Scientist: The target is a bacterial diamine N-acetyltransferase.

Target sequence: MVQNFETHRDSFTISTDQSRLDMPTVYDFLSRSYWAKTRPREYTDAAFANSLVFGIYEGERQIGMARVVTDYTIVAYLCDVFIHEDYRAHGLGKWLMQSMLDYPDLKHVRRWLLATDDAHGLYRQFGFEPLTDVEKWMQRLRPFPGE

Starting binder: MARKLSEKERRRLAKKAERIVKKALKKGSIKAIRKALNELREIIKIFARSGNLESKEAKEVSKLYYELHEAASKLRKR

A model of the two together, with the target as the first chain:
Amino acid sequence: MVQNFETHRDSFTISTDQSRLDMPTVYDFLSRSYWAKTRPREYTDAAFANSLVFGIYEGERQIGMARVVTDYTIVAYLCDVFIHEDYRAHGLGKWLMQSMLDYPDLKHVRRWLLATDDAHGLYRQFGFEPLTDVEKWMQRLRPFPGE
Amino acid sequence: MARKLSEKERRRLAKKAERIVKKALKKGSIKAIRKALNELREIIKIFARSGNLESKEAKEVSKLYYELHEAASKLRKR
């Protein structure tokens, strides 16, 4: 059984090998996101350690990421998707989405969920649609320290 | 399921993390550092599942984790 996934396109690599992940780069990406600017480092460390993480690399340089919380069968929650600004418009977001959906360990997941302010067009290309019956979905929010 | 950690247990895990990091940095190889990163991720998971991420010991482990990543980054650039 293969524990890590890797795929290549030109000089770019997508990999689930967390030993390649550069957490200082992850913190930097999240600091520039609209959704995670105030997330404490310890919470990011734990969240990534407990998730399936796809890193995007050019050589050894990490240029992007996505984090999936999943049971590999029923649900996958996609979050913390980030592509370095200088690498946008290279088709890497589409490639990342296709790679995750085609990943054998996730290929049979019944329901994928995500939230986005500004990337609806990307995700729609992969079959994502706005929730119907939104009232069926509930959240319980516990703030981070200092919020 | 998530059992709180005693102060003694938290200190033990933080000391374990310190020993792991010290050993890896002394060896200085990317392989040793990657192994140490894996081990620290397991310790971080214990703090998370027990509700102890706000403890001073968890913050100490997070700092050590950062140090390992910085060391790995320097080796990758060579």

The structures and binding effects we discuss are plausible, but all are computed, not measured.

The first round is E54D+Y66M+S73R. Binder loop residue Glu54 touches target Tyr43 and Pro145. On helix 3, Tyr66 lies against target Pro24, Tyr27 and Arg41, while Ser73 has no steady partner. Could this cost the binder some grip?

Colleague: No, the predicted grip tightens, making this the baseline. Asp54 and Met66 keep the old contacts, while Arg73 adds a salt bridge to target Asp22 and a hydrogen bond to Thr25. That added reach may help, though no substitution is isolated.

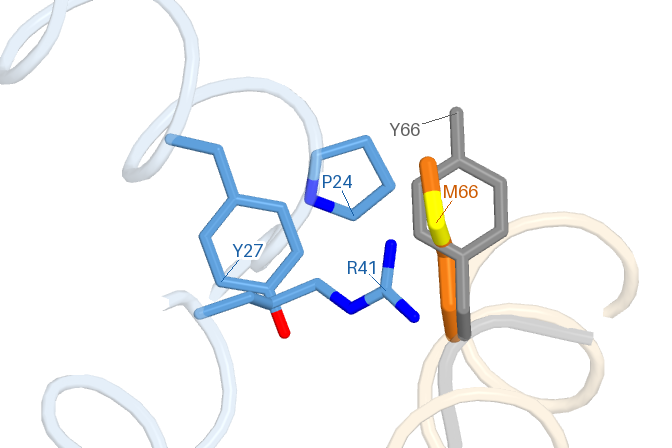
Y66M beside target Pro24, Tyr27 and Arg41, with the old side chain gray, the new one orange and target residues blue. Dashes in these pictures mark polar contacts in a single prediction; only those that persist from model to model count as bonds in the text.

Scientist: Next is K45Y+S62Y+H69Y+E70V. Lys45, on helix 2, touches target Ala49 and Asn50. On helix 3, Ser62 hydrogen-bonds to target Arg41 and Asp45, His69 to the target's Leu21 backbone, and Glu70 touches target Pro24. What happens to the complex?

Colleague: It is predicted to weaken greatly. No reliable placement emerges, so new contacts are unknown. Bulky tyrosines may disrupt those hydrogen bonds.

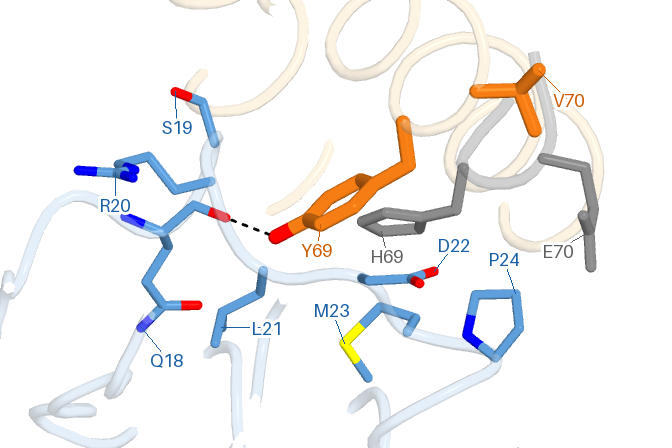
H69Y+E70V beside the target stretch from Gln18 to Pro24.

Scientist: K59R+H69R+E70G changes the same two neighbors, plus helix 3's Lys59, which pairs with target Glu42. Does it bind less or more avidly than the baseline?

Colleague: Far less avidly, by prediction, again with no trustworthy pose. Arginine may fit poorly in His69's place, and glycine can destabilize a helix.

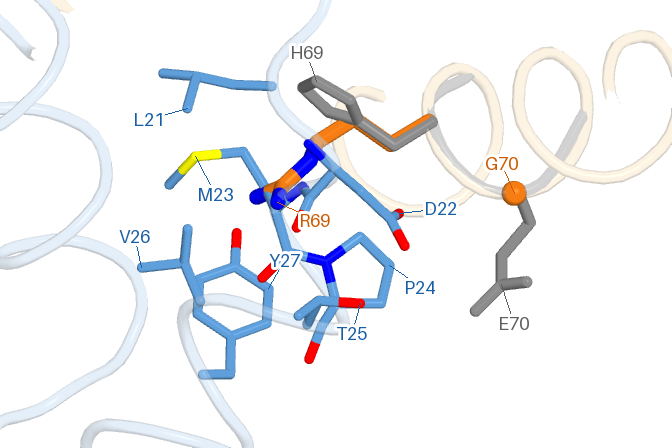
H69R+E70G laid onto the earlier design's pose, near target Leu21 through Tyr27.

Scientist: In R41F+K45T+H69I, the binder's own Arg41, on helix 2, touches target Gln18 and Ala49. Lys45 shares Ala49, and His69 also rests on target Met23 and Pro24. Will the binder engage more strongly?

Colleague: No, much less strongly in the prediction, and its position is uncertain. Isoleucine cannot make His69's side-chain hydrogen bond. All three variants without a pose replace His69, suggesting it matters, though it never changes alone.

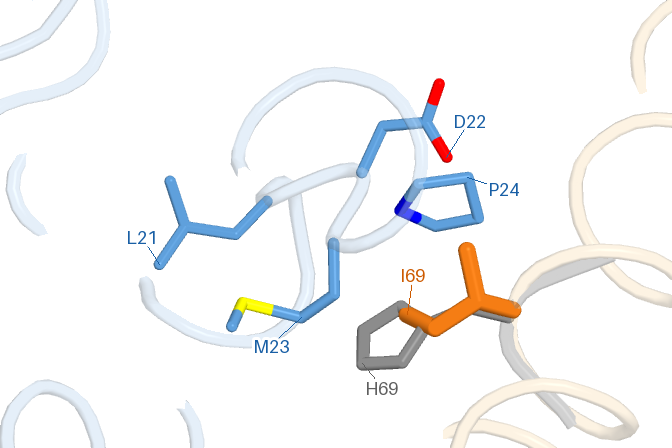
H69I laid onto the earlier design's pose, near target Leu21 through Pro24.

Scientist: Y65T+R73K alters helix 3, where Tyr65 contacts target Met23 and Asp45, and Arg73 holds target Asp22 and Thr25. Could the grip suffer?

Colleague: Yes, the modelled grip loosens sharply. Thr65 finds no steady partner. Lys73 keeps the salt bridge but misses target Thr25, and binder Ser62 loses its bond to target Arg41. These losses may add up.

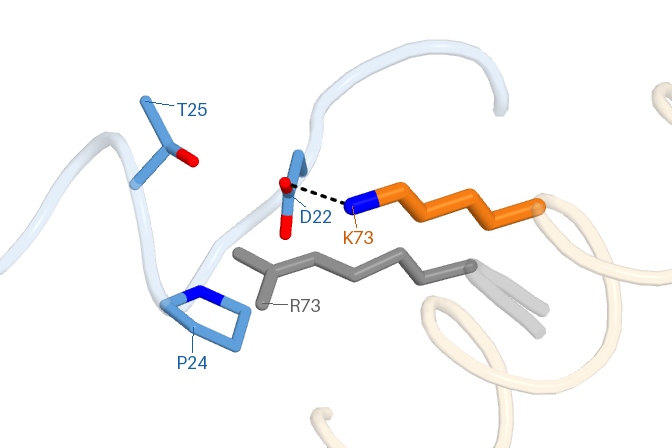
R73K near target Asp22, Pro24 and Thr25.

Scientist: Consider R34T+S62H+Y65W. Arg34, on helix 2, touches target Ser19, while Ser62 and Tyr65 both meet target Asp45. What does this do to the complex's strength?

Colleague: The computed strength falls a long way. Yet Thr34 keeps its contact, His62 still bonds to target Asp45, and Trp65 bonds to target Tyr27 and Asp45. His62 does lose serine's bond to target Arg41, and two larger rings may crowd the site, but the contacts hardly explain the drop.

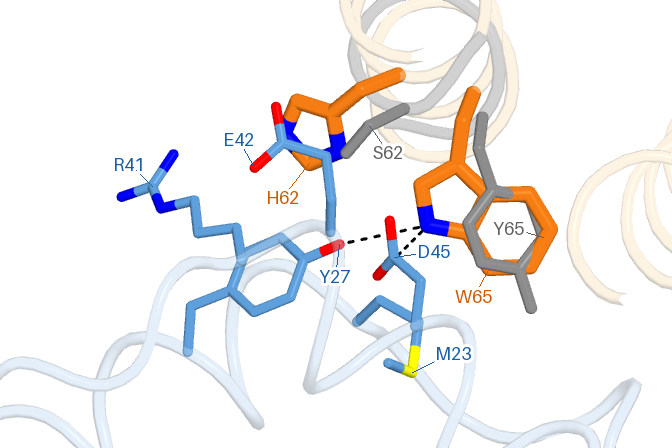
S62H+Y65W among target Met23, Tyr27, Arg41, Glu42 and Asp45.

Scientist: R34Y+Y65F+M66R+E70R revisits Arg34 by target Ser19 and Tyr65 by target Met23, along with Met66 and Glu70, which both touch target Pro24. Is binding less or more avid?

Colleague: Much less avid, as predicted. Tyr34 and Phe65 preserve their contacts, but neither new arginine holds target Pro24. Arg66 also sits close to target Arg41, where like charges probably repel.

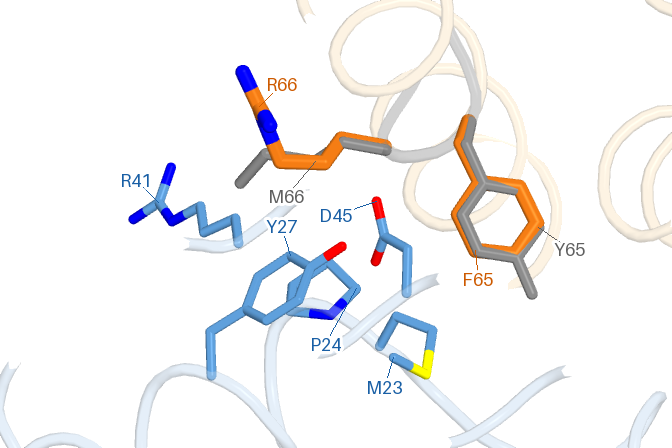
Y65F+M66R near target Met23, Pro24, Tyr27, Arg41 and Asp45.

Scientist: Now I44A+K59E+M66V. Ile44, on helix 2, rests on target Asp45 and Ala46, Lys59 pairs with target Glu42, and Met66 spans target Pro24, Tyr27 and Arg41. Will engagement be stronger?

Colleague: No, it is expected to be weaker. Ala44 only grazes target Ala46, and Val66 falls short of target Arg41. Glu59 puts a negative charge beside target Glu42, likely turning attraction into repulsion.

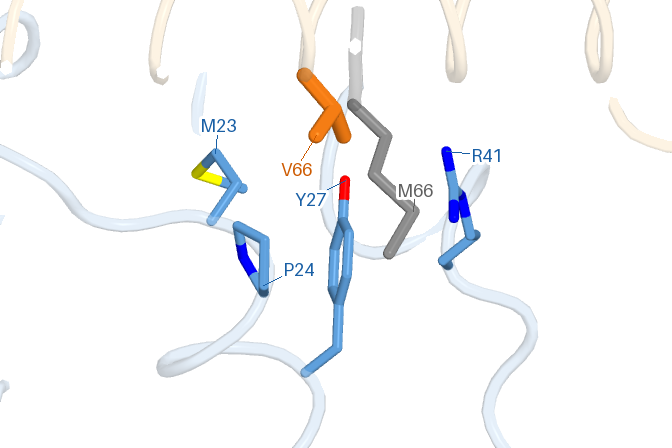
M66V near target Met23, Pro24, Tyr27 and Arg41.

Scientist: M66F+R73H replaces the methionine on that same patch and the arginine paired with target Asp22. Could that loosen the hold?

Colleague: Yes, the predicted hold loosens. Phe66 keeps all of methionine's partners, but His73 only brushes target Asp22 and misses Thr25. That points tentatively to the shorter, mostly neutral histidine.

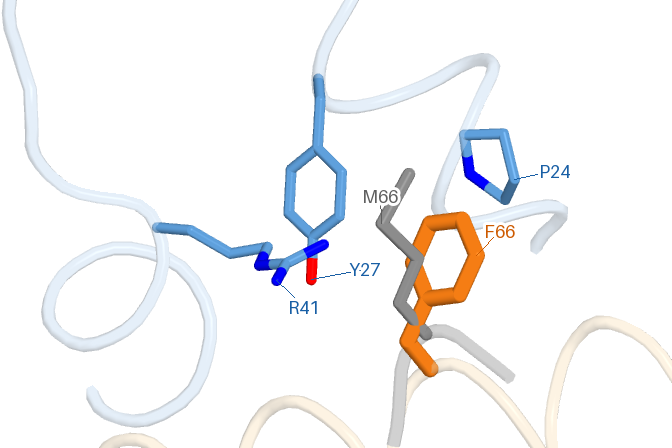
M66F against target Pro24, Tyr27 and Arg41.

Scientist: In I44A+A48P+R76I, Ile44 touches target Asp45 and Ala46, nearby Ala48 grazes target Ala46 and Asn50, and helix 3's Arg76 pairs with target Glu60. How does the complex fare?

Colleague: It is modelled as far weaker. Ala44 loses most of its contact, and Ile76 touches target Glu60 without a salt bridge. Pro48 does meet target Ala46, but proline may distort helix 2.

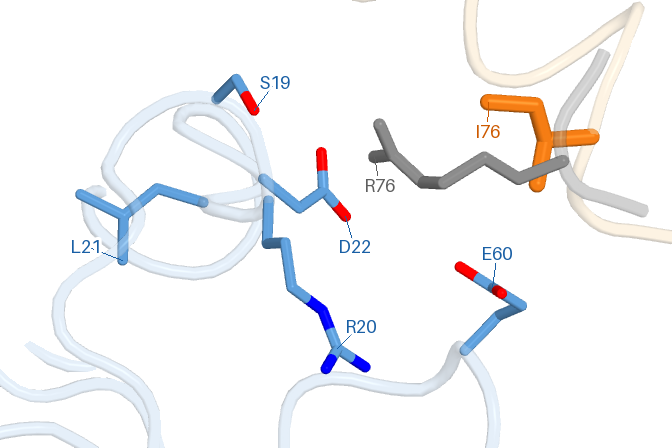
R76I near target Ser19 through Asp22 and Glu60.

Scientist: L53G+R76Y changes that arginine paired with target Glu60, and loop residue Leu53, which nestles against target Glu42, Tyr43 and Ala46. Less avid or more?

Colleague: The prediction is far less avid. Gly53 scarcely reaches the target, and binder Asp54 loses its bond to target Tyr43. Tyr76 shifts to target Glu6 and Arg20. Those contacts probably cannot replace the leucine's packing and the salt bridge.

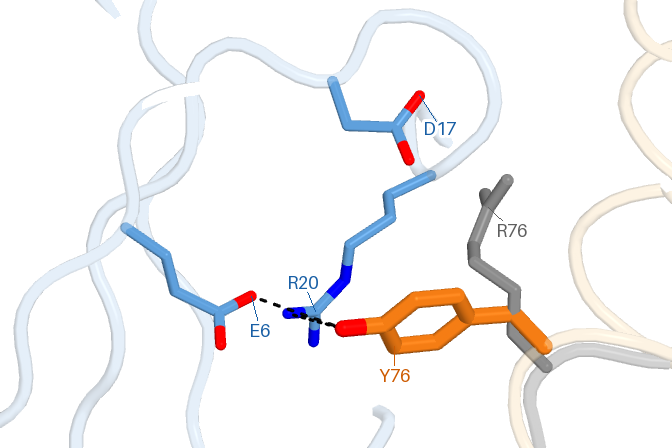
R76Y near target Glu6, Asp17 and Arg20, with the old binder laid onto the new pose.

Scientist: Take A48G+K63Q+R73Y. Ala48 is only in light contact, helix 3's Lys63 grazes target Arg41, and Arg73 holds target Asp22 and Thr25. Will the binder engage more strongly?

Colleague: No, about as strongly by prediction, so the baseline stays. Gly48 loses contact, Gln63 remains marginal, and Tyr73 leans on target Glu60. The Asp22 bridge thus seems dispensable here, perhaps offset by binder Arg34 pairing with target Asp17, or by removing a positive charge near target Arg41.

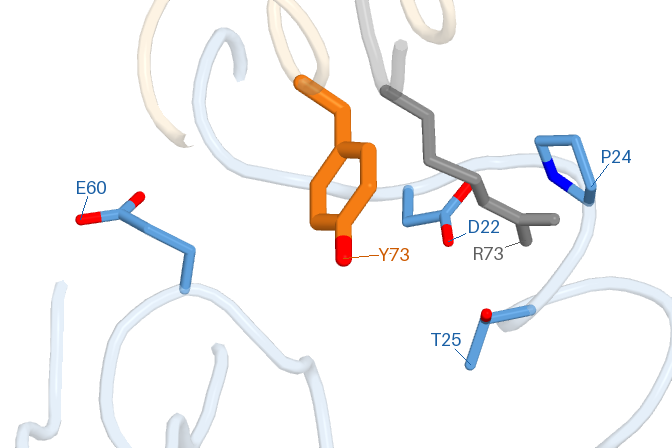
R73Y near target Asp22, Pro24, Thr25 and Glu60.

Scientist: R41K+E70Q changes binder Arg41, against target Gln18 and Ala49, and Glu70, against target Pro24. Could it cost some grip?

Colleague: No, the expected grip stays about as before, and the baseline stands. Lys41 hydrogen-bonds to target Gln18 and keeps Ala49, while Gln70 still touches target Pro24. Similar side chains apparently do similar jobs.

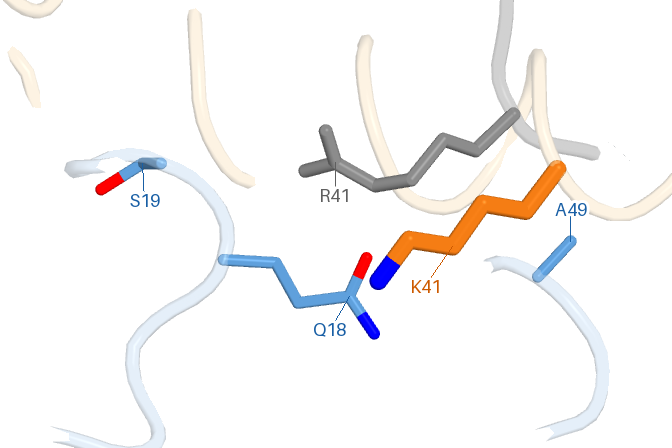
R41K near target Gln18, Ser19 and Ala49.

Scientist: L53W+S62T+R76I involves Leu53 against target Tyr43, Ser62 bonded to target Arg41 and Asp45, and Arg76 paired with target Glu60. What happens to binding strength?

Colleague: It drops steeply in the prediction, with no dependable pose to inspect. Tryptophan may be too large, threonine's branch may hinder bonding, and isoleucine cannot form a salt bridge.

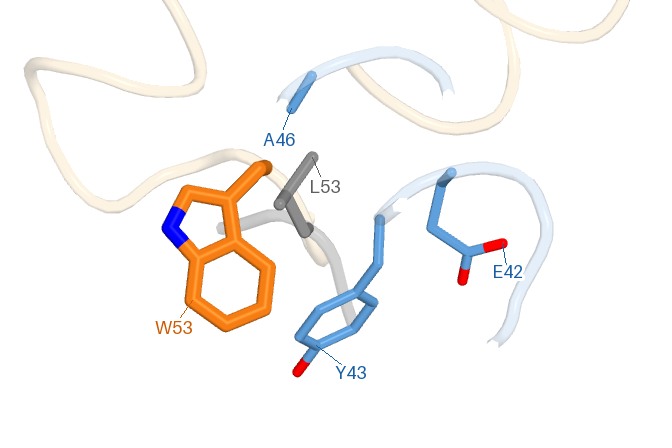
L53W near target Glu42, Tyr43 and Ala46.

Scientist: With K45H+S62D, Lys45 starts against target Ala49 and Asn50, and Ser62 among target Arg41, Glu42 and Asp45. Is this variant less or more avid than the baseline?

Colleague: Far less avid, as computed. His45 bonds to target Asn50 but leaves Ala49. Asp62 gains a salt bridge to target Arg41, yet sits close to the acidic Glu42 and Asp45. Their repulsion plausibly outweighs the gain.

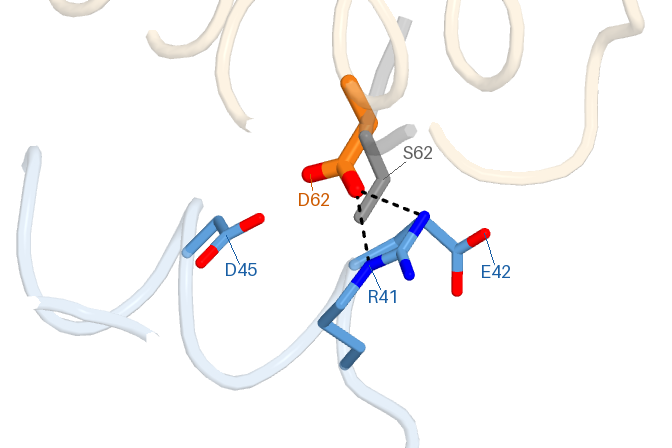
S62D among target Arg41, Glu42 and Asp45.

Scientist: K63D+M66F replaces Lys63, which grazes target Arg41, and Met66, on target Pro24, Tyr27 and Arg41. Will it engage more strongly?

Colleague: Yes, more strongly in the prediction, and it becomes the baseline. Asp63 forms a salt bridge with target Arg41, while Phe66 covers target Pro24 and Tyr27. Since M66F also appears in a variant predicted to be weaker, the charge reversal is the likelier help. Unlike Asp62, this aspartate has no close acidic target neighbor.

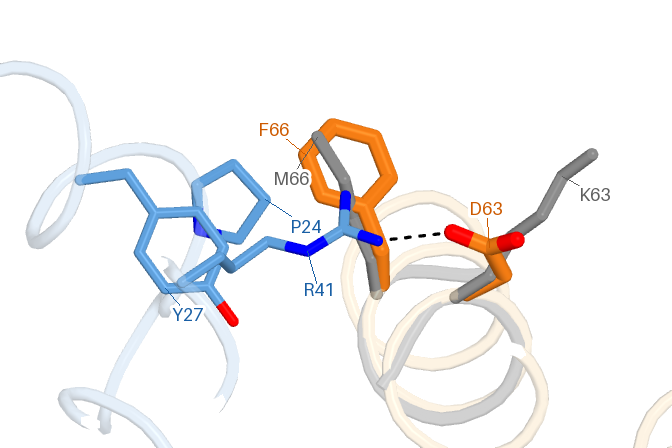
K63D+M66F near target Pro24, Tyr27 and Arg41.

Scientist: K59H+E60R+Y65N+F66M is all on helix 3. Lys59 pairs with target Glu42, binder Glu60 has no steady partner, Tyr65 touches target Met23 and Asp45, and Phe66 covers target Pro24 and Tyr27. Could the grip weaken?

Colleague: No, the predicted grip tightens, and these substitutions carry forward. His59 hydrogen-bonds to both target Arg41 and Glu42, Met66 keeps phenylalanine's partners, Arg60 stays free, and Asn65 makes only slight contact. Binder Arg34 now bonds to target Asp17 and Ser19. His59 may contribute, but the credit cannot be divided. Evidently position 65 can do without a ring.

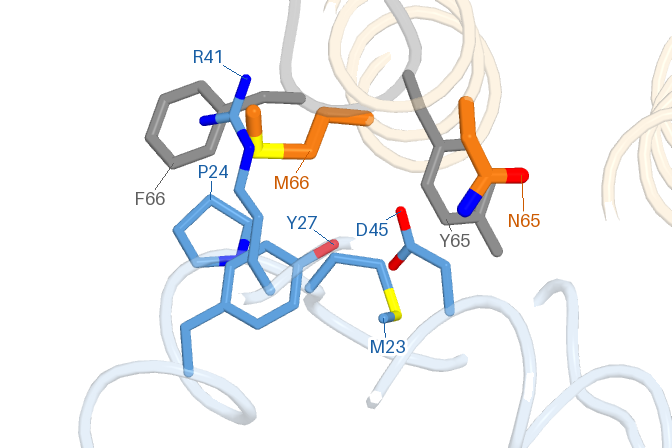
Y65N+F66M near target Met23, Pro24, Tyr27, Arg41 and Asp45.

Scientist: Which design is best overall?

Colleague: That last one, E54D+K59H+E60R+K63D+Y65N+Y66M+S73R relative to the start. It is predicted to bind far better than the starting binder, with a confidently modelled interface.

Final binder: MARKLSEKERRRLAKKAERIVKKALKKGSIKAIRKALNELREIIKIFARSGNLDSKEAHRVSDLNMELHEAARKLRKR

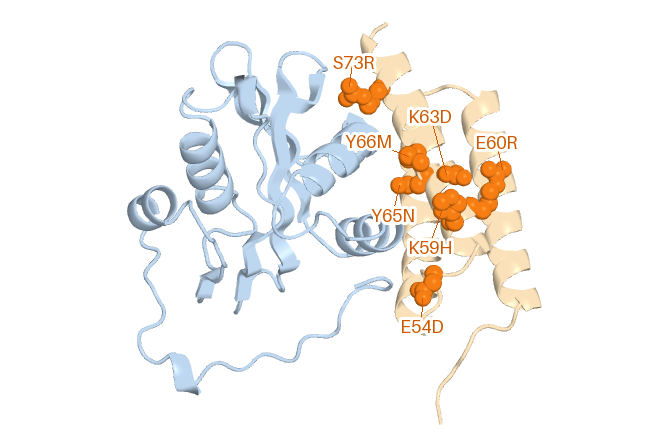
The final complex, with the target pale blue, the binder pale orange and side chains that differ from the start as orange spheres.

Scientist: So what does this target want from a binder?

Colleague: The predictions favor careful charge matching around target Arg41, Glu42 and Asp45: a small, neutral serine at binder position 62, aspartate at 63 and a hydrogen-bonding histidine at 59. Target Pro24 and Tyr27 suit methionine or phenylalanine at 66, and the target backbone around Leu21 suits histidine at 69.

They also favor Ile44 and Leu53 for packing around target Ala46, and long, basic side chains at 41 and 45 beside target Ala49. Binder arginines at 34, 73 and 76 serve the target region containing Asp17, Asp22 and Glu60, although 73 has some latitude.

Predicted binding suffers in variants with acids at 59 or 62, arginine at 66, proline at 48, shrunken side chains at 44 or 53, or any tested replacement of Lys45, Leu53, Ser62, His69 or Arg76. Every round combines substitutions, so each of these preferences remains an inference.